# Designing a minibinder for a bacterial enoyl-CoA hydratase

Target, bacterial enoyl-CoA hydratase: MTTSTDDLVRTEHRGEVAWLTINRPKKLNALSVELMQELAQALTAAEADPAIKVVVLQGGEKAFSVGYDIAQEVEMGVSTAEQWHAGLTNNIGLSMQVWRLKKPVIAAVSGWCLAGGCELAMACDLIIAADDAQFGEPEIRFGSGPVTLLMPFLLGQKATNELLYTGDIIDAERAATLGMVNRVVAKTDLEATVDVLARKIALTPLSILRYTKRAITRAYDAMGLTSAVESNLDIAAVLNSAETPERAEFTELVASKGLGAALAWRDERYGAVEQ

Starting binder: GDDDDDDDLDFIYRYLELMYLMKFLFSTGRPENFPEAVSALFGDDDDELSDEDIEDLKSLIRDFARAAGNFTPEELEALLKAVSGSDDDDDDDS

Predicted starting complex, target first:
């Protein structure tokens, strides 16, 4: 229960509610292996604690999370499909731990909620967003793709396809319109709104919360959600390890004309379409 | 508008671009004009970025320099200057 300001995940109990805070603000809450391990441990502890009925998961004011720690991927030398498969297994495992947690989880989201961070928020039972929150999976613009693929089940095909084919980042009101987010509030009201909601949920007996969540998640299992998420592991490993003509052309431009020319070439492609 | 949505998206796309550029360059090697190319990504006029935004970009550069293990102090300083713009008179960054 006791945590320090230097911990990667801070835990605070407020009555029957456990508040878990992702705490790498100087890295925009990028999800390193160590952070994900601390978060998994905090979730396990909150699940096991009979005094806790509800979990709140939050980030910082600038970001909930921008996704997985790419510098760490480089440091670990991840490049082959098999290496990607091993790493992505852990990533999916954390998001699915949240999805399956035997207690309701509320994501309180301010600022950037992107990529694996957006998928982690979508794995929560509820999302309450500050009016500055921004959501998306922009990594597809950079040769990556979705990992914990919940979006088709939560948003439907058309919204999913647009977000995942374009890599667009959308604001909180658009996310609420699409059904990703339950409510948008002023940033200064976010913590108070989530506190009230969490305490309201905690009025329900724990066994009722537990079995109600299981009924809901089991309905999604019957729709194939768990199988689809697990099978996407192989697809994501292929996606993240694949060489594309666009990557090859960018590499050739860097080698022949320098990095600035390659960046201008890529930026011009996006600029030309949006004009 | 001209005072919030565009500025936020400018920061995050610059952050993502730098992140994936650094990842790419560790796998393919660095060109001779690497610091200048990184500077071109941010331009000379980045006074619309807050001090906090600039520190986030610097933190990202330091992460990749550590991850690669092959940046000289001079290369790191040049990269940090590239994301800071022209106010790099402060010797704390070296």

All structures and binding effects described here are computed, and none has been measured.

## The binder's second helix and its neighbors

Problem: How does A40Y, in helix 2, compare with the starting binder?

Solution: Predicted binding is much stronger. Ala40 has no lasting contact with the target, whereas Tyr40 lies against the target's Leu263 and Asp267 and hydrogen-bonds to the Leu263 backbone and to Asp267. A long ring with a polar tip probably suits this mix of nonpolar and polar groups. Other contacts shift too: binder Ser27 gains a hydrogen bond to target Arg247, and binder Leu41 leaves target Leu263. This mutant becomes the template, the best design so far, on which further mutations are made.

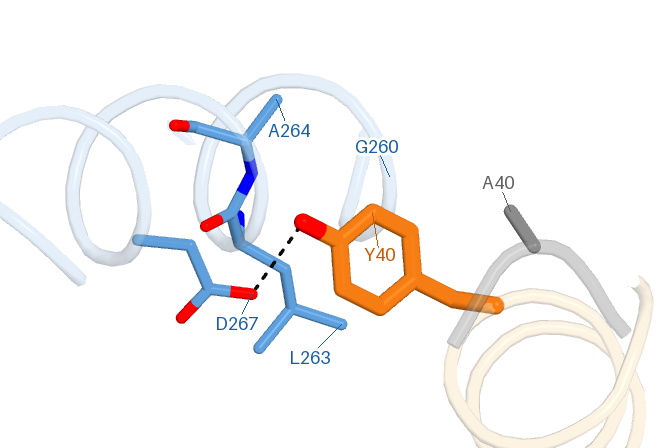
A40Y near the target's Leu263, Ala264 and Asp267, with the old side chain gray, the new one orange and target residues blue. Each close-up shows one of several predicted models, with close polar atoms joined by dashes; some don't hold up in repeat predictions, and the text doesn't count them.

Problem: What follows from the helix 1 pair L9Y/E17D?

Solution: The pair is predicted to be neutral, so the template stays. Tyr9 keeps the leucine's contacts with the target's Trp112 and Ile169 and adds a hydrogen bond to Gln134. Asp17, like the glutamate, touches target Phe142 and forms a salt bridge with Arg266. The extra hydrogen bond brings no evident net gain.

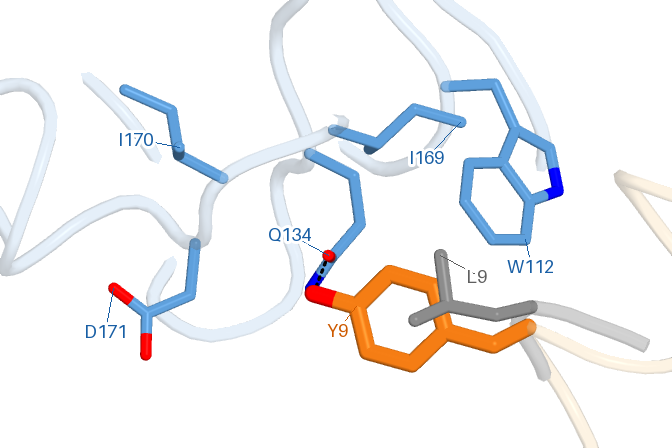
L9Y beside the target's Trp112, Gln134 and Ile169.

Problem: How does the binder fare with K23R/A82I, in helices 1 and 4?

Solution: This mutant is a better predicted binder and replaces the template. Arg23 retains the lysine's salt bridge to target Glu73 and its contacts with Ile70 and Trp84, gives up Val74, and adds a hydrogen bond to Asn240. Arginine's broad charged end can serve several polar partners at once, which may help here. Binder position 82 has no steady target contact as either alanine or isoleucine, but the mutations come together, so neither can take sole credit.

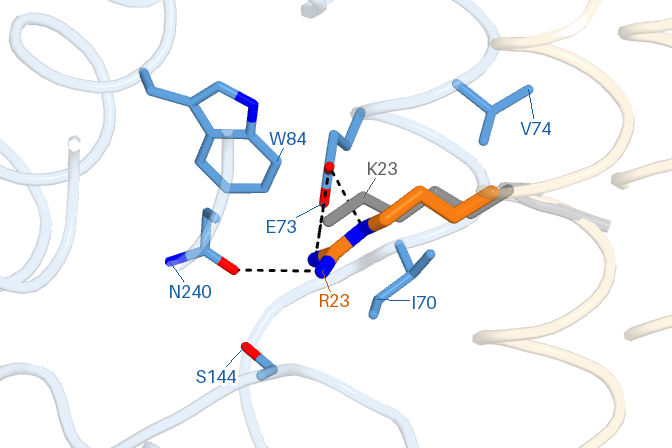
K23R among the target's Ile70, Glu73, Trp84 and Asn240.

Problem: What does L21K do in helix 1?

Solution: Predicted binding is far weaker, and the mutation is dropped. Leu21 rests against the target's Leu263 in the template, but the mutant cannot be placed on the target with confidence, so its contacts are unknown. A plausible inference is that a charge is costly where two nonpolar side chains meet.

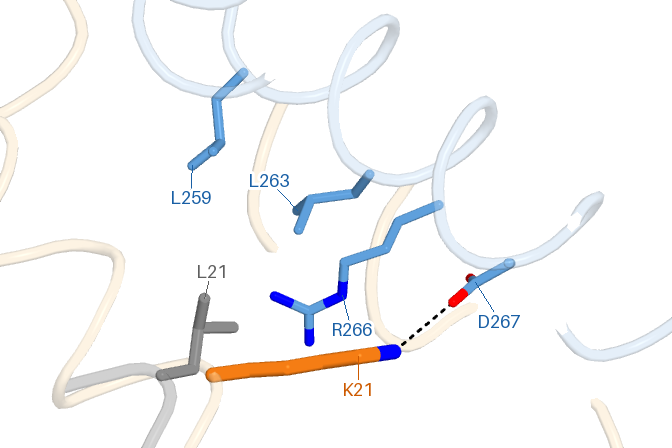
L21K near the target's Leu259, Leu263 and Arg266.

## Along the first helix

Problem: What is the effect of L9N, near the beginning of helix 1?

Solution: It is predicted to be tolerated without gain, leaving the template in place. The polar Asn9 still touches target Trp112 but loses the leucine's contact with Ile169. Binder Asp8 also leaves Trp112. These contacts seem to contribute little.

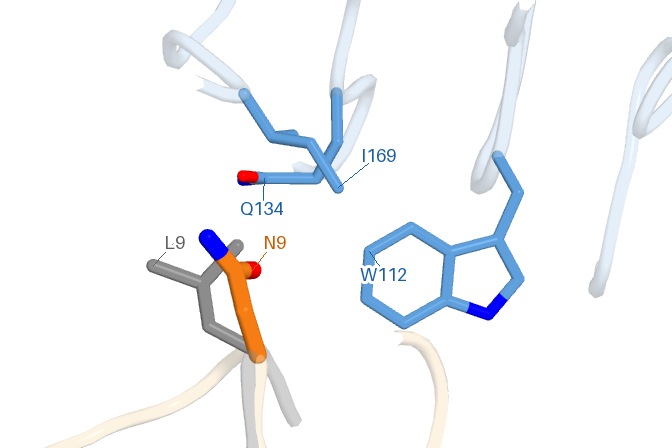
L9N next to the target's Trp112, Gln134 and Ile169.

Problem: How does E17D/F26A, which shortens two helix 1 side chains, compare with the template?

Solution: Predicted binding is about the same, and neither mutation is kept. Asp17 preserves the salt bridge to target Arg266, and Ala26 still reaches target Val74 without the phenylalanine ring. Elsewhere, binder Phe64 loses the target's Ile70, Ala71 and Val74, while binder Met22 picks up Ala71. Small rearrangements may offset the lost bulk.

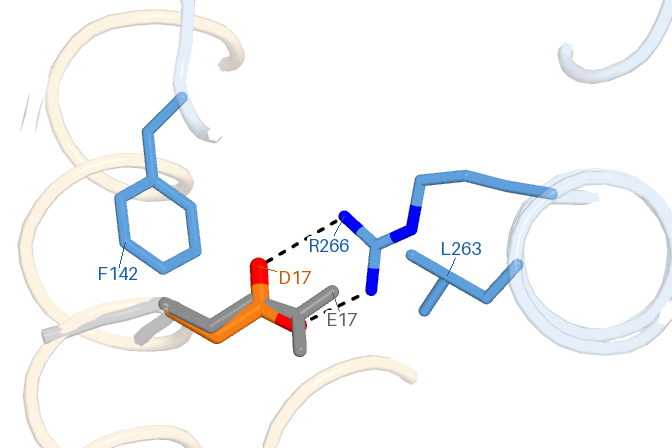
E17D with the target's Phe142, Leu263 and Arg266.

Problem: What happens with L9I/F24Y, at opposite ends of helix 1?

Solution: The combination is predicted to be neutral and is not carried forward. Ile9 touches the target's Trp112 and Ile169, as leucine does. Tyr24 keeps the phenylalanine's contacts with target Arg247, Phe250 and Thr251, and its hydroxyl bonds to Thr251. That bond may only repay the cost of taking the hydroxyl out of water.

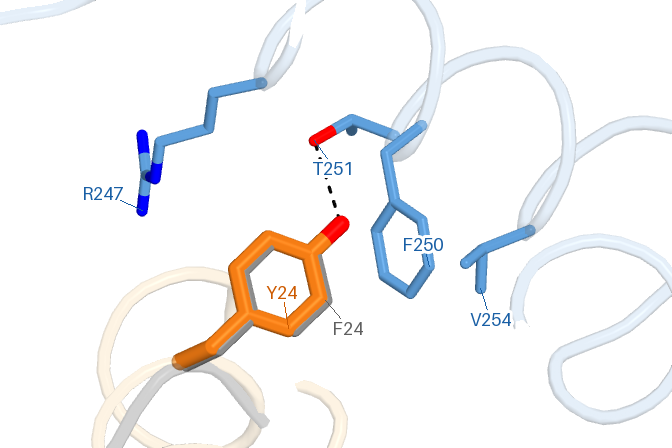
F24Y facing the target's Arg247, Phe250, Thr251 and Val254.

Problem: And what of F24W, a larger ring at the same binder position?

Solution: Predicted binding hardly changes, so Phe24 stays. Trp24 holds on to target Phe250 and reaches Val254 but leaves Arg247 and Thr251, and binder Ser27 loses its hydrogen bond to Arg247. The site appears to accept different aromatic rings, with the larger one trading some contacts for others.

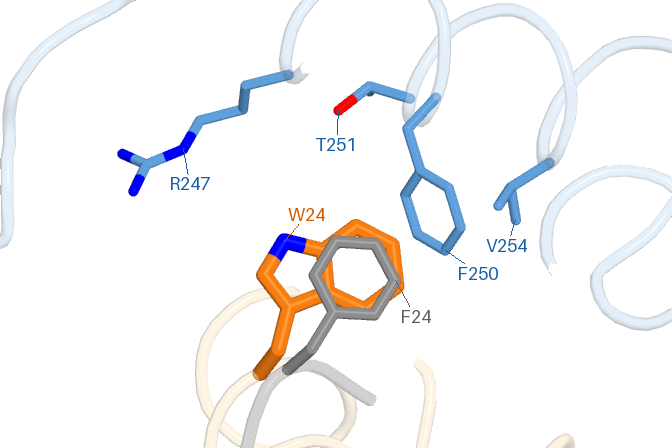
F24W facing the target's Arg247, Phe250, Thr251 and Val254.

## The third helix and the middle of the first

Problem: How does the binder respond to D56I in helix 3?

Solution: The mutation is predicted to be advantageous and joins the template. Asp56 touches target Leu28 and forms a salt bridge with Lys62. Ile56 gives up that bridge and nestles against Lys26, Leu28 and Lys62. Lysines have long hydrocarbon stems, so together with the leucine they probably offer a nonpolar surface worth more than an exposed charge pair.

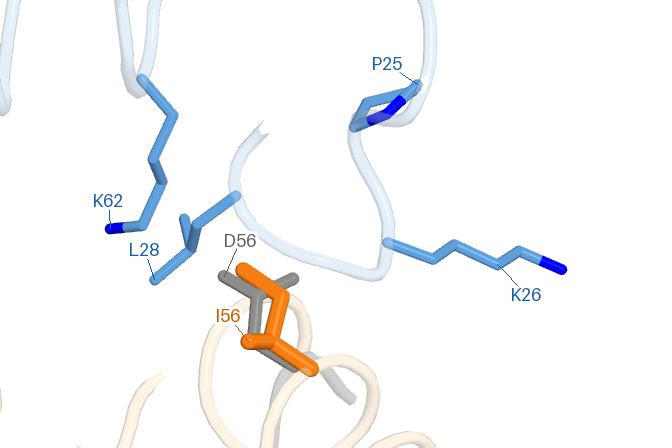
D56I beside the target's Lys26, Leu28 and Lys62.

Problem: What comes of M19A, midway along helix 1?

Solution: It is predicted to be neutral and is not retained. Both Met19 and Ala19 touch target Ile70, which suggests that the methionine's extra length adds little.

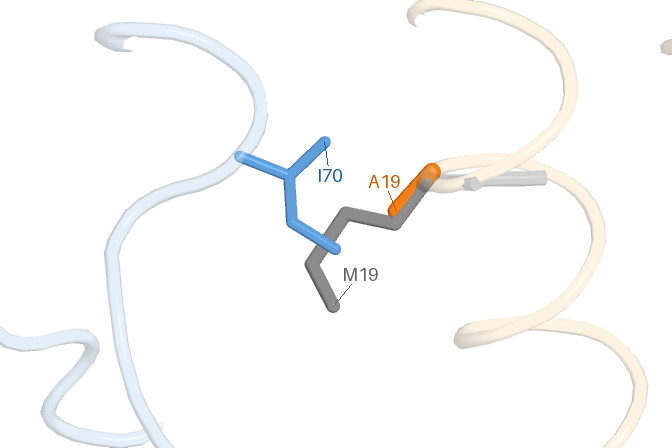
M19A next to the target's Ile70.

Problem: How does F64M in helix 3 affect the design?

Solution: The mutant is neither a better nor a poorer predicted binder, and the template stands. Phe64 touches the target in the starting design but no longer does so consistently in this template, and neither does Met64. Exchanging these nonpolar residues thus leaves the interface much as it is.

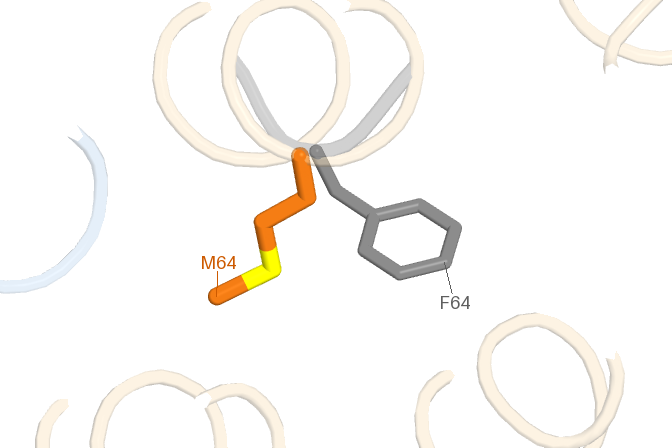
F64M, with no target residue near enough to be drawn.

Problem: What does E17D do on its own in helix 1?

Solution: Predicted binding is essentially unchanged, so Glu17 remains. Either acid touches target Phe142, pairs with Arg266 and sits near the like charge of Asp267. Shortening the side chain apparently alters neither the attraction nor the repulsion much.

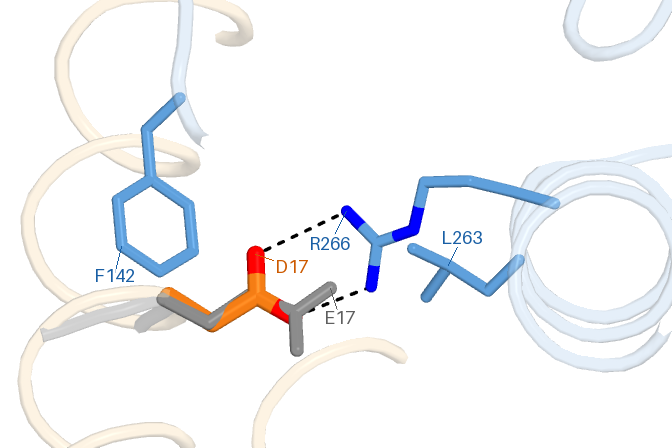
E17D with the target's Phe142, Leu263 and Arg266.

## Across the helices and the tail

Problem: What is the outcome of Y40P in helix 2?

Solution: It is predicted to be highly deleterious and is discarded. In this template, Tyr40 lies against the target's Leu263, Ala264 and Asp267, hydrogen-bonding to the backbone of the first two and to Asp267. Pro40 keeps none of this, and binder Tyr13 also loses hydrogen bonds to target Arg141 and Ile169. Losing the tyrosine's contacts is a likely cause, and proline, which lacks a backbone NH, may also distort the helix.

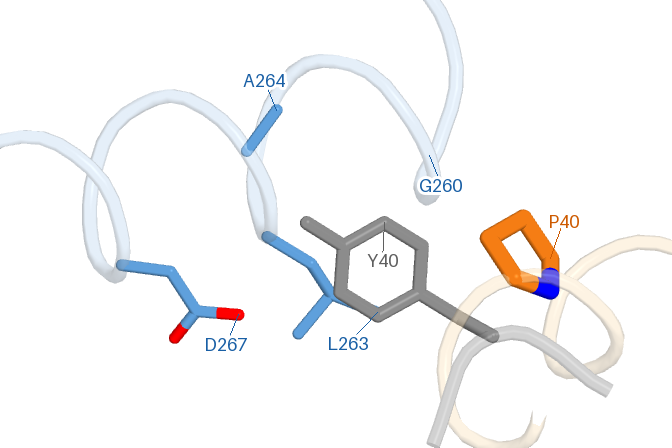
Y40P near the target's Leu263, Ala264 and Asp267.

Problem: How does E17L, which removes a charge from helix 1, fare?

Solution: It is predicted to be tolerated, with no benefit, and the template is unchanged. Leu17 touches the target's Phe142 and Arg266, losing both the salt bridge to Arg266 and the repulsion from Asp267. These effects may roughly cancel, which fits the similar results for glutamate, aspartate and leucine.

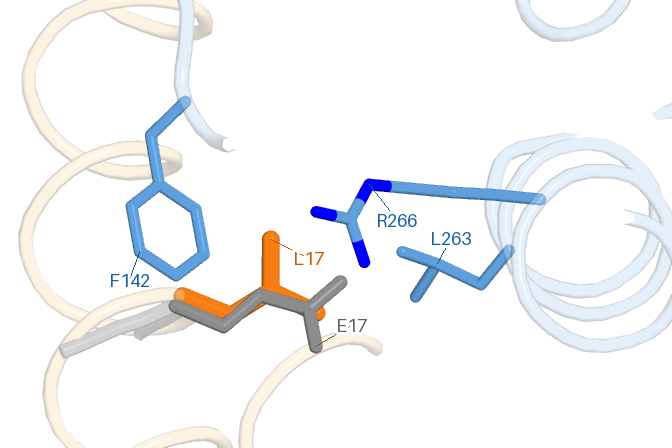
E17L with the target's Phe142, Leu263 and Arg266.

Problem: What does S86A do in the binder's C-terminal tail?

Solution: Predicted binding stays level, and the mutation is left out. Neither serine nor alanine makes lasting contact with the target from here, so removing the hydroxyl presumably costs nothing at the interface.

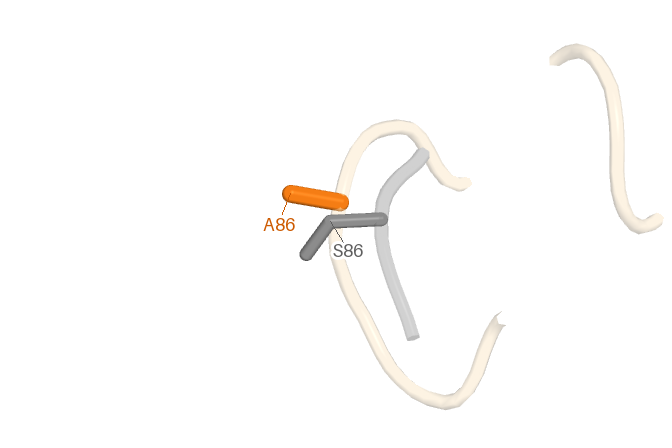
S86A, with no target residue close enough to show.

Problem: What results from S59N in helix 3?

Solution: The change is predicted to be neutral, so Ser59 is kept. The serine touches target Lys27 and hydrogen-bonds to it. Asn59 still touches Lys27 but bonds to the Lys26 backbone instead. One polar attachment to this target loop seems about as good as the other.

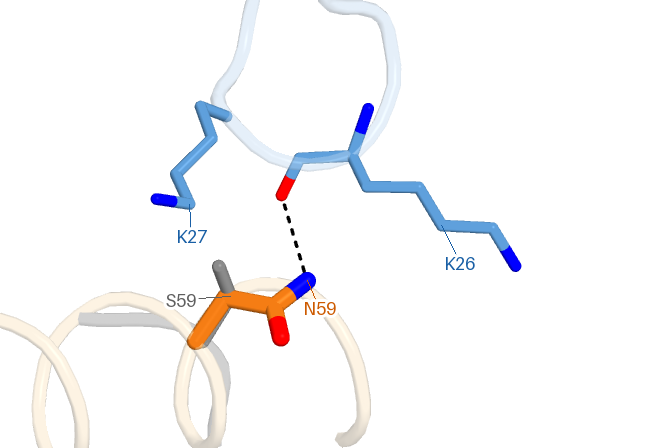
S59N beside the target's Lys26 and Lys27.

Problem: How does F24Q/Y40E, spanning helices 1 and 2, compare with the template?

Solution: This mutant is a far poorer predicted binder and is set aside. Gln24 touches target Phe250 and hydrogen-bonds to Thr251, but loses the ring's contacts with Arg247 and Val254. Glu40 bonds to the backbone of target Gly260 and loses all of the tyrosine's contacts with Leu263, Ala264 and Asp267. The new hydrogen bonds probably cannot replace the aromatic surfaces, although each mutation's share of the loss is unknown.

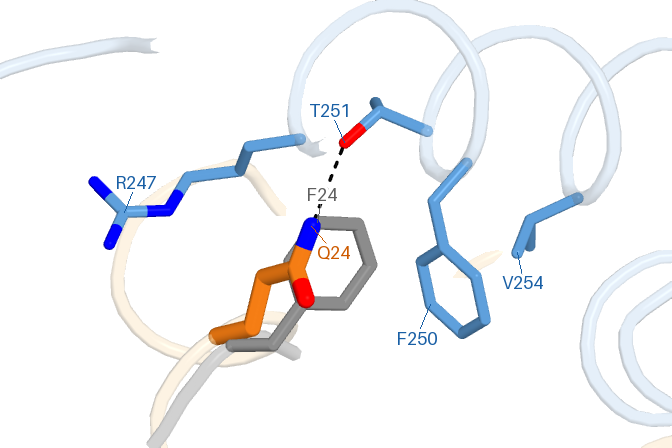
F24Q facing the target's Arg247, Phe250, Thr251 and Val254.

## The complex as a whole

The best design carries K23R/A40Y/D56I/A82I. Its predicted binding is much stronger than that of the starting binder, and its interface is modelled with confidence.

Final binder: GDDDDDDDLDFIYRYLELMYLMRFLFSTGRPENFPEAVSYLFGDDDDELSDEDIEILKSLIRDFARAAGNFTPEELEALLKIVSGSDDDDDDDS

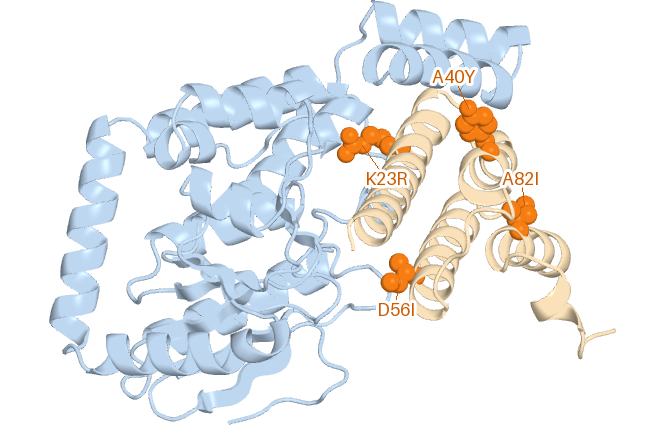
The whole final complex, with the target pale blue, the binder pale orange and the side chains that differ from the start as orange spheres.

## What the predictions favor

The clearest preference is around target Leu263. The predictions favor tyrosine at binder position 40, where it both covers and hydrogen-bonds to the Leu263 to Asp267 stretch, and nonpolar leucine at position 21. They also favor isoleucine over aspartate at binder position 56, against the target's Lys26, Leu28 and Lys62. Arginine at binder position 23 suits the target's Glu73 and Asn240, though its support comes only in combination with A82I. At binder position 24, phenylalanine, tyrosine and tryptophan all appear acceptable against target Phe250.

Binder positions 9, 17, 19, 26, 59, 64 and 86 tolerate the substitutions tried, and an added hydrogen bond does not by itself ensure stronger predicted binding. The predictions argue against lysine at binder position 21, proline at 40, and replacing the rings at 24 and 40 together with polar side chains.